# A nanobody against a Vibrionaceae cold shock domain

The starting design was a 122-residue nanobody set against the strands and loops of a cold shock domain-containing protein from Vibrionaceae. All structures and binding effects described here were predicted by computation, and none was measured.

Target sequence: MANHRGYITVYEPLKGIGFIRRDRGKDVFLHYSNLDCPEESIIPGAYVTFELKDTPKGPRAEKIQVIGSID

Starting nanobody: QVQLQESGGGLVQAGGSLRLSCAVSGSITNFSYMDWYRQAPGKQRELVASLTSSGVKAYADSVKGRFTITRDNAKNTVYLQMNSLKPEDTAVYYCHAERSRGGVYSEDDQYWGQGTQVTVSS

Predicted complex (target, then binder):
């Protein structure tokens, strides 16, 4: 099970990039190639789980799965 | 030393309601997430509802619109109001809390209750 979670704040379909907001910490970068779910499910407010990878450019999400949505 | 204790489970007919409570033996505001999970026999445990310390609520699609997570900070208690119950909601429901430390995941920051059975008859 992926051990981190947050919700999608923005997703740009033409570029395939977006960000995940966590309760604490920096927003996490999302690239469509790291999705383990349909791309059409990645919409603002989708609630996701992911593996966190720290990179020199900032935190990045891998193995992203949608598990619900924010209210 | 943090302990979570669920209550409010039971047997209910489809279309009925139940309210689950999770009492926390410490301050509820110390946690980044307070959650309800459930597990039906032979299935993986799944998130039902989540409430962040900043007040963001999230729900599994299967329960959204029917279930509501809330908290009472003065009583250190988290609630799950479950309305319009269906037989597929039958499961053991677990309270879960997570203390986040700057985005670092640790098993020592995870706290689980023992679970309360919810059974929805048709």
């Amino acid at each position: 099970m992926a051990n981190h979670r947050g919700y999608i704040t923005v997703y740009e379909p033409l570029k395939g990039i977006g960000f995940i907001r966590r309760d604490r910490g920096k927003d996490v970068f999302l690239h469509y190639s790291n999705l383990d779910c349909p791309e059409e499910s990645i919409i603002p407010g989708a609630y996701v789980t992911f593996e966190l990878k720290d990179t020199p450019k900032g935190p990045r999400a891998e193995k992203i799965q949608v598990i619900g949505s924010i209210d | 030393q943090v302990q979570l204790q669920e209550s409010g489970g039971g047997l209910v007919q489809a279309g009925g309601s139940l309210r689950l409570s999770c009492a926390v033996s410490g301050s509820i505001t110390n946690f980044s997430y307070m959650d309800w999970y459930r597990q039906a026999p032979g299935k993986q445990r799944e998130l039902v509802a989540s409430l962040t310390s900043s007040g963001v609520k999230a729900y599994a699609d299967s329960v959204k619109g029917r279930f509501t997570i809330t908290r009472d900070n003065a009583k250190n208690t988290v609630y799950l109001q479950m309305n319009s119950l269906k037989p597929e909601d039958t499961a053991v429901y677990y309270c879960h809390a997570e203390r986040s430390r700057g985005g670092v995941y640790s098993e020592d920051d995870q706290y689980w209750g023992q679970g309360t059975q919810v059974t929805v008859s048709s």

Numbering runs sequentially along each chain, not by an antibody scheme. The nanobody's Asp35 and Glu98 formed salt bridges with target Arg5, where Tyr33 also packed, while Thr52, Ser53 and Ser54 of CDR2 hydrogen-bonded to target Asp23. Leu47, Ser50 and Ala58 of the nanobody lay against target Tyr47, and the backbone of Lys57 and Tyr59 paired with the target's C-terminal end. From CDR3, Tyr105 rested on target Asn3 and His4.

## The CDR2 strand and the target's C-terminal end

The first round changed Ala58 to Leu and Tyr59 to Val, and the variant ranked far lower than the start. Val59 kept the backbone bond to target Ser69, but Leu58 no longer reached target Ile70, and Ser50 came away from target Tyr47. Leucine may have been too bulky here, though the two substitutions were not separated.

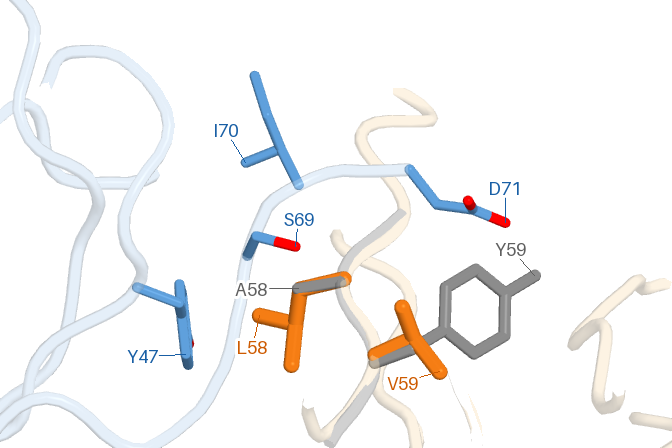
Ala58 to Leu and Tyr59 to Val near target Tyr47, Ser69, Ile70 and Asp71, with old side chains gray, new ones orange and target residues blue. Throughout, dashed lines are the polar contacts of just the one model drawn; the text counts only contacts that most of the models share.

Val56 to Ile left the ranking about where it was. Isoleucine stayed on target Ile70 but lost target Tyr7, and Ser54 gave up its bond to target Asp23. The extra carbon brought no apparent benefit, and valine stayed.

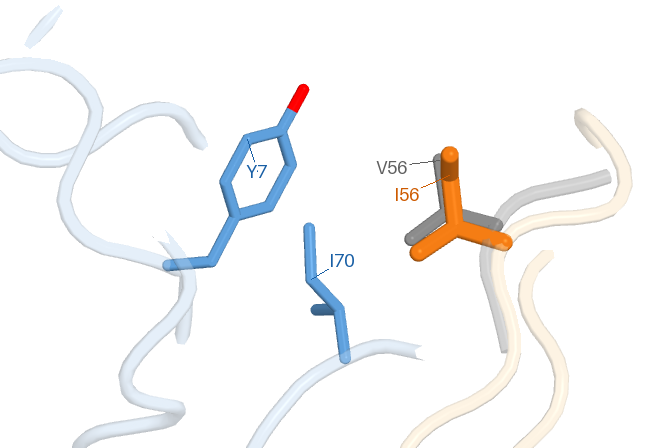
Val56 to Ile beside target Tyr7 and Ile70.

## The central face and the CDR3 edge

Ser50 to Lys with Tyr105 to His ranked far lower. The variant had no reliable placement on the target, so its contacts could not be read. A long, positive lysine would plausibly fit poorly where serine had bonded to target Tyr47, close to target Arg5, but that is an inference.

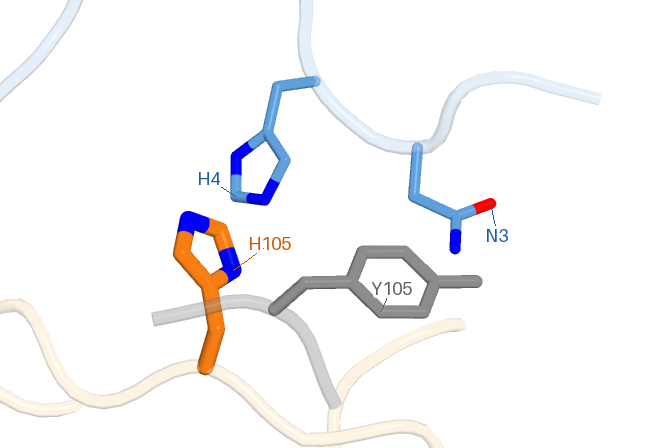
Tyr105 to His near target Asn3 and His4, with the variant laid onto the earlier design's pose.

With Tyr105 to Trp alone, the design ranked about level with the start. The larger ring spread over target Met1, Ala2 and His4 and bonded to the backbone of target Asn3, while Ser50 gained a bond to target Arg5. The added contact did not translate into a predicted gain.

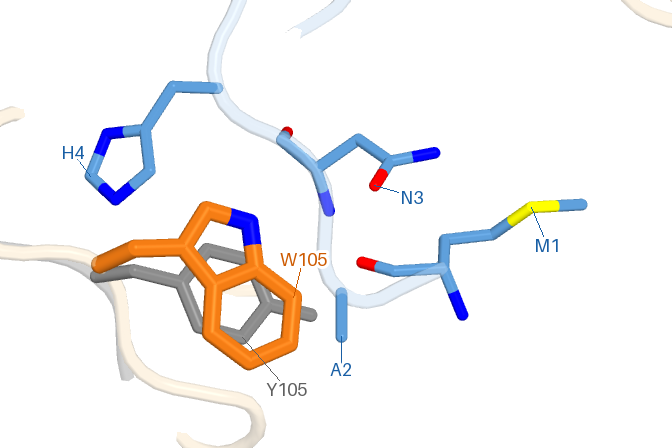
Tyr105 to Trp with target Met1, Ala2, Asn3 and His4.

## Around target Asp23 and Arg5

Ser54 to Asn also made little difference. Asparagine kept the hydrogen bond to target Asp23 and added one to its backbone, so either small polar side chain seemed acceptable.

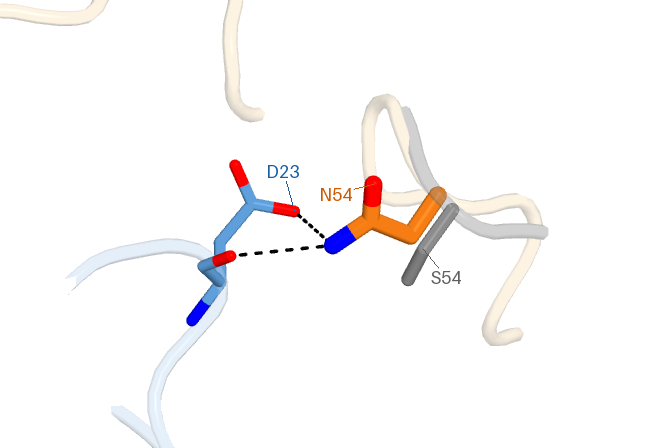
Ser54 to Asn at target Asp23.

Next came Tyr33 to Arg and Ala58 to Pro, which together ranked far lower. Pro58 retained alanine's packing partners, but Arg33 lost tyrosine's hydrogen bonds and put a positive charge beside target Arg5. Glu98 lost its salt bridge, and Ser50 left target Tyr47. Charge repulsion is a reasonable suspect, although proline may also have strained the strand.

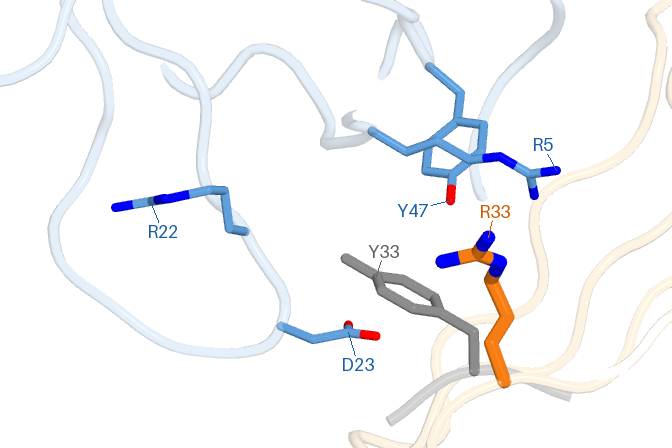
Tyr33 to Arg among target Arg5, Arg22, Asp23 and Tyr47.

## CDR1 and CDR3 beside the target's loop

Gly103 to Ser had no clear effect on the ranking. Glycine had only grazed target His4, Arg22 and Leu52, and serine similarly brushed target Arg22 and Gly25. The starting nanobody remained the best design so far.

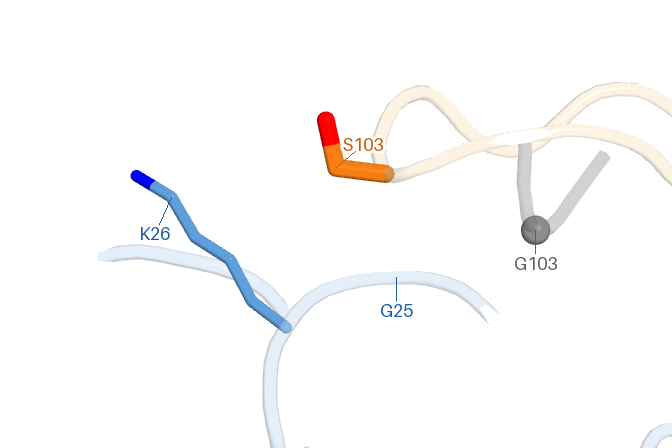
Gly103 to Ser near target Gly25 and Lys26, with the old binder laid onto the new pose.

Ser32 to Thr with Tyr105 to Asp ranked higher, and both were carried forward. Thr32 packed on target Asp23 as serine had, whereas Asp105 gave up the ring's packing and found no stable partner. Elsewhere, Ser50 bonded to target Arg5 and the Gly102 backbone to target Arg22. An acidic residue may suit this arginine-rich surface, but neither substitution can take the credit alone.

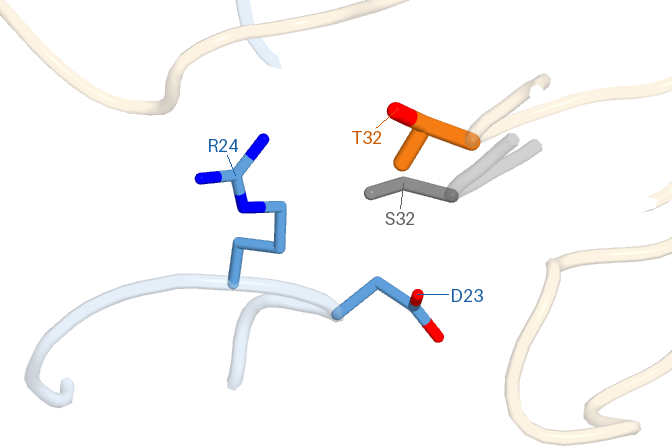
Ser32 to Thr beside target Asp23 and Arg24.

On this new background, Tyr33 to Ala and Lys57 to Phe ranked far lower. Ala33 scarcely reached target Arg5, and the contacts of Thr32 and Gly102 disappeared. Phe57 preserved the backbone bond to target Asp71, but removed a positive charge near that acidic terminus. Which change mattered more was unclear.

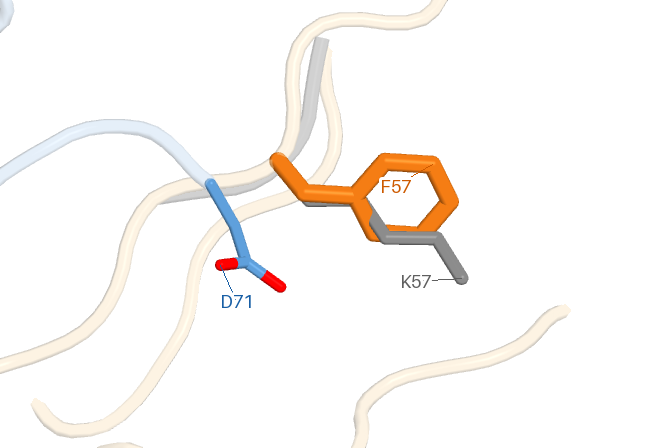
Lys57 to Phe at target Asp71.

## The charged and polar contacts

Asp35 to Arg, paired with Asp108 to Asn, fell far lower in the ranking and gave no trustworthy pose. Asp108 had lacked a consistent contact, whereas Asp35 had formed a salt bridge with target Arg5. Turning that attraction into repulsion is the likelier explanation.

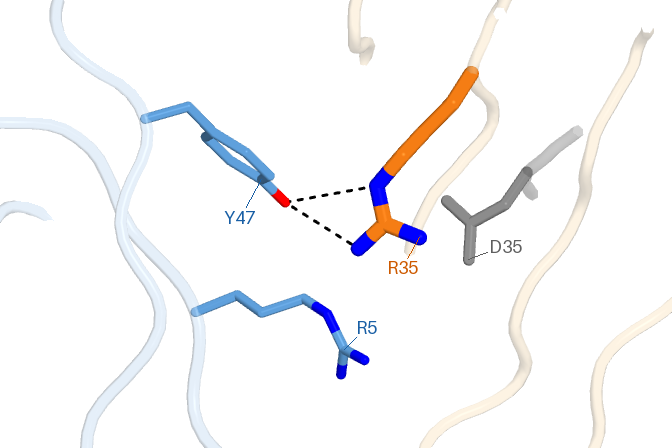
Asp35 to Arg near target Arg5 and Tyr47.

Ser54 to Arg with Asp108 to Thr ranked lower. Arg54 packed on target Asp23 and bonded to its backbone, yet formed no salt bridge and lost serine's side-chain bond. Thr108 remained out of steady contact. CDR3 traded the Gly102 bond for Val104 packing and a salt bridge from Asp105 to target Arg22, so the contacts do not readily explain the decline.

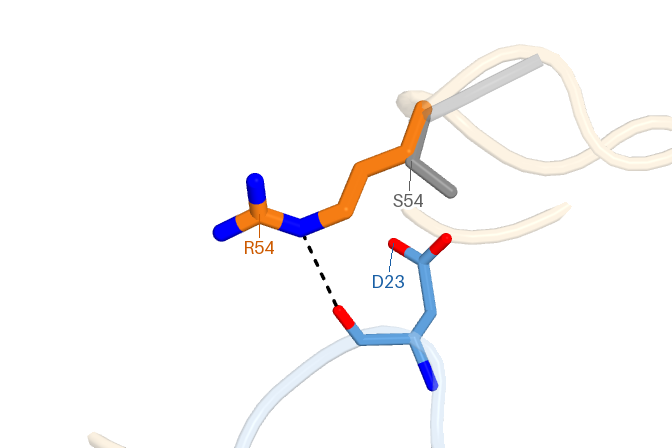
Ser54 to Arg at target Asp23.

Glu98 to Leu, made alone, ranked far lower than the best design so far. The salt bridge with target Arg5 gave way to packing on target Asn3. In this background, with Tyr33 present, that was apparently a poor exchange.

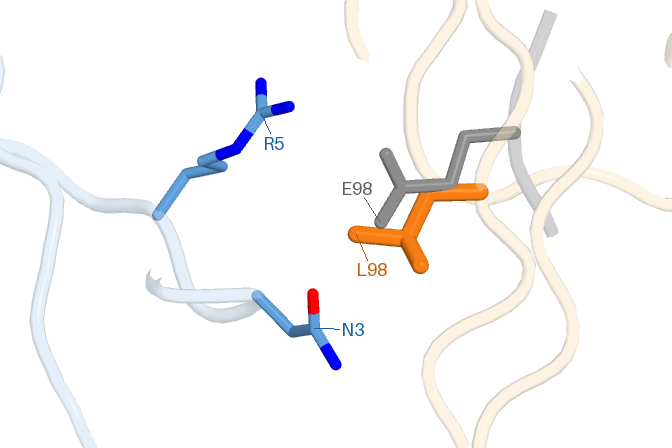
Glu98 to Leu with target Asn3 and Arg5.

The round combining Ser50 to Asn and Ser54 to Asn ranked far lower too. Asn50 kept serine's bonds to target Arg5 and Tyr47, and Asn54 added contact with target Asp23, leaving no obvious cause. Since Asn54 had been harmless in the starting design, suspicion falls on the larger side chain at 50.

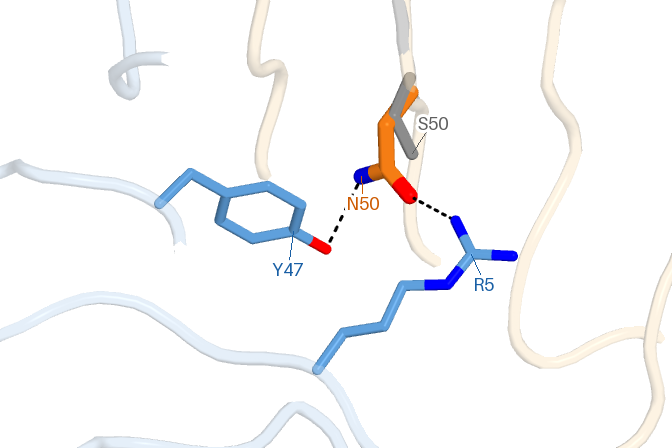
Ser50 to Asn between target Arg5 and Tyr47.

## The surroundings of target Arg5

Tyr33 to Leu with Ser54 to Gly ranked about the same and was not kept. Leu33 still packed on target Arg5, and Gly54 held target Asp23 through its backbone alone. Tyr37 gained a bond to target Arg5 as Glu98 lost its salt bridge, suggesting that the arginine could accept different partners.

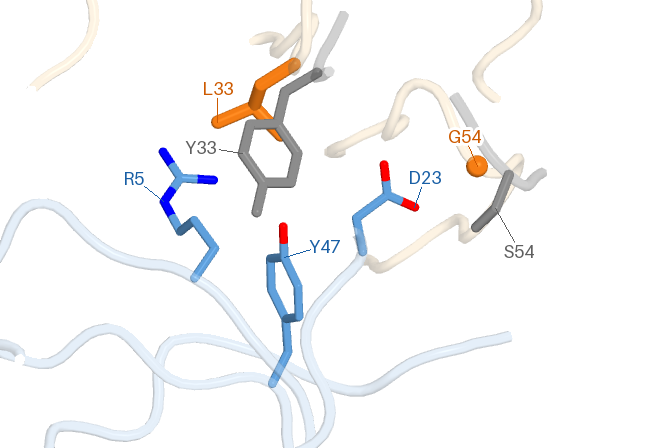
Tyr33 to Leu and Ser54 to Gly with target Arg5, Asp23 and Tyr47.

Tyr33 to Pro and Gly103 to Asp ranked higher, giving a new best design so far. Pro33 only skimmed target Arg5 and Tyr47, and Asp103 lost glycine's backbone bond to target His4 without replacing it. The gains lay elsewhere: Tyr37 bonded to target Arg5, Thr32 bonded to target Asp23, and Val104 packed on target Arg24. Proline may have reshaped CDR1, or the added negative charge may have helped.

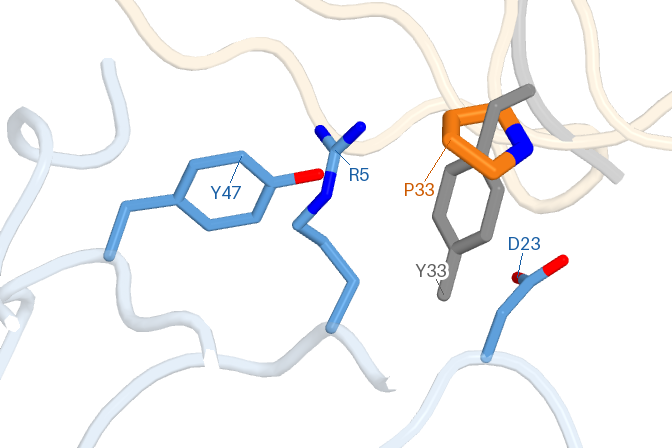
Tyr33 to Pro near target Arg5, Asp23 and Tyr47.

Glu98 to Leu was then tried again, and this time it ranked higher and was kept. The salt bridge was lost as before, and Leu98 made only slight contact with target Asn3 and Arg5, while the Asp108 backbone gained a bond to target Asn3. With Tyr37 now helping Asp35 hold target Arg5, the glutamate may have become dispensable. The same substitution thus had opposite predicted effects in different backgrounds.

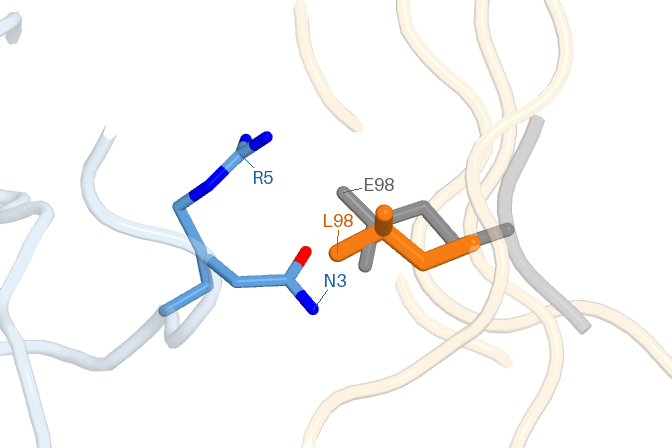
Glu98 to Leu beside target Asn3 and Arg5.

## The Asp23 loop and the side of CDR3

Thr32 to His with Ser53 to Tyr ranked far lower. His32 engaged target Arg24 but let go of target Asp23, and Tyr53 retained only its backbone bond to that aspartate. Both rings replaced small hydroxyl side chains that had bonded to it, which probably accounts for the drop.

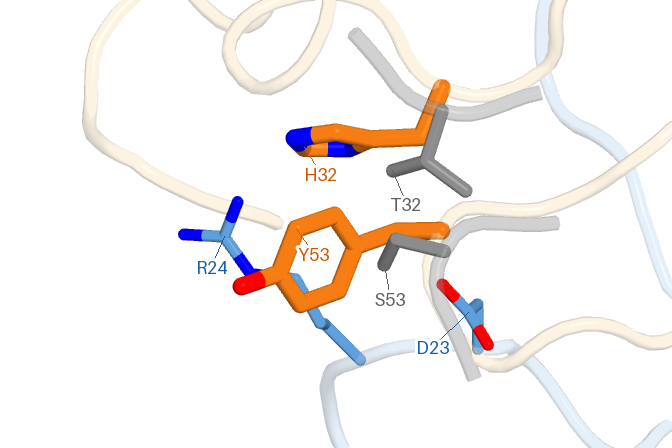
Thr32 to His and Ser53 to Tyr around target Asp23 and Arg24.

Ser106 to Asn left the ranking essentially unchanged and was not adopted. Both residues lay at the fringe of target His4. The Thr29 backbone gained a bond to target Arg24, while Asp108 lost its bond to target Asn3 and Val104 left target Gly25.

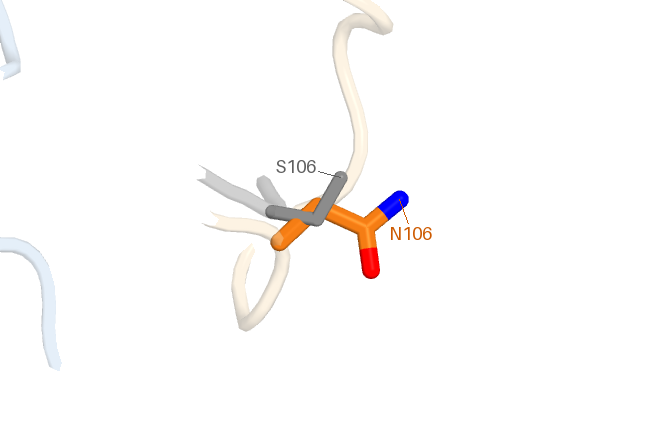
Ser106 to Asn, with no target residue close enough to be drawn.

## What the target wants from a binder

The best design overall carried Thr32, Pro33, Leu98, Asp103 and Asp105. It ranked far higher than the start, and its interface was predicted with confidence.

Final nanobody: QVQLQESGGGLVQAGGSLRLSCAVSGSITNFTPMDWYRQAPGKQRELVASLTSSGVKAYADSVKGRFTITRDNAKNTVYLQMNSLKPEDTAVYYCHALRSRGDVDSEDDQYWGQGTQVTVSS

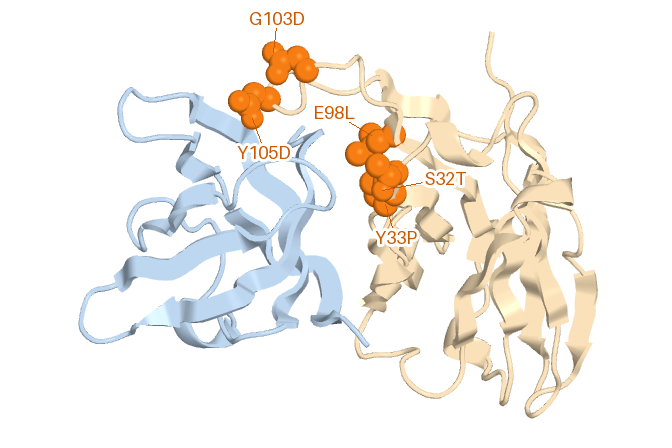
The final complex, with the target pale blue, the binder pale orange and side chains that differ from the start as orange spheres.

The predictions favor an acidic side chain at binder position 35 facing target Arg5, supported by hydrogen bonds from Tyr37 and Ser50. Around target Asp23 they favor small hydroxyl residues at 32, 52 and 53, with more latitude at 54. Target Tyr47, Ile67 and Ile70 were met by the compact packing of Leu47, Ser50, Val56 and Ala58, while the backbone at 57 and 59 paired with target Asp71 and Ser69.

In the final model, CDR3 laid Val104 on target Arg24 and Gly25 and formed a salt bridge from Asp105 to target Arg22, despite the target's own Asp54 nearby. Aromatic rings were not required at 33 or 105, and leucine at 98 was favored only once Pro33 and Asp103 were in place.

The predictions argue against positive charge near target Arg5, larger residues at 50 or 58, and rings crowding target Asp23, although these warnings rest on paired substitutions. Extra contacts alone were a poor guide to predicted binding.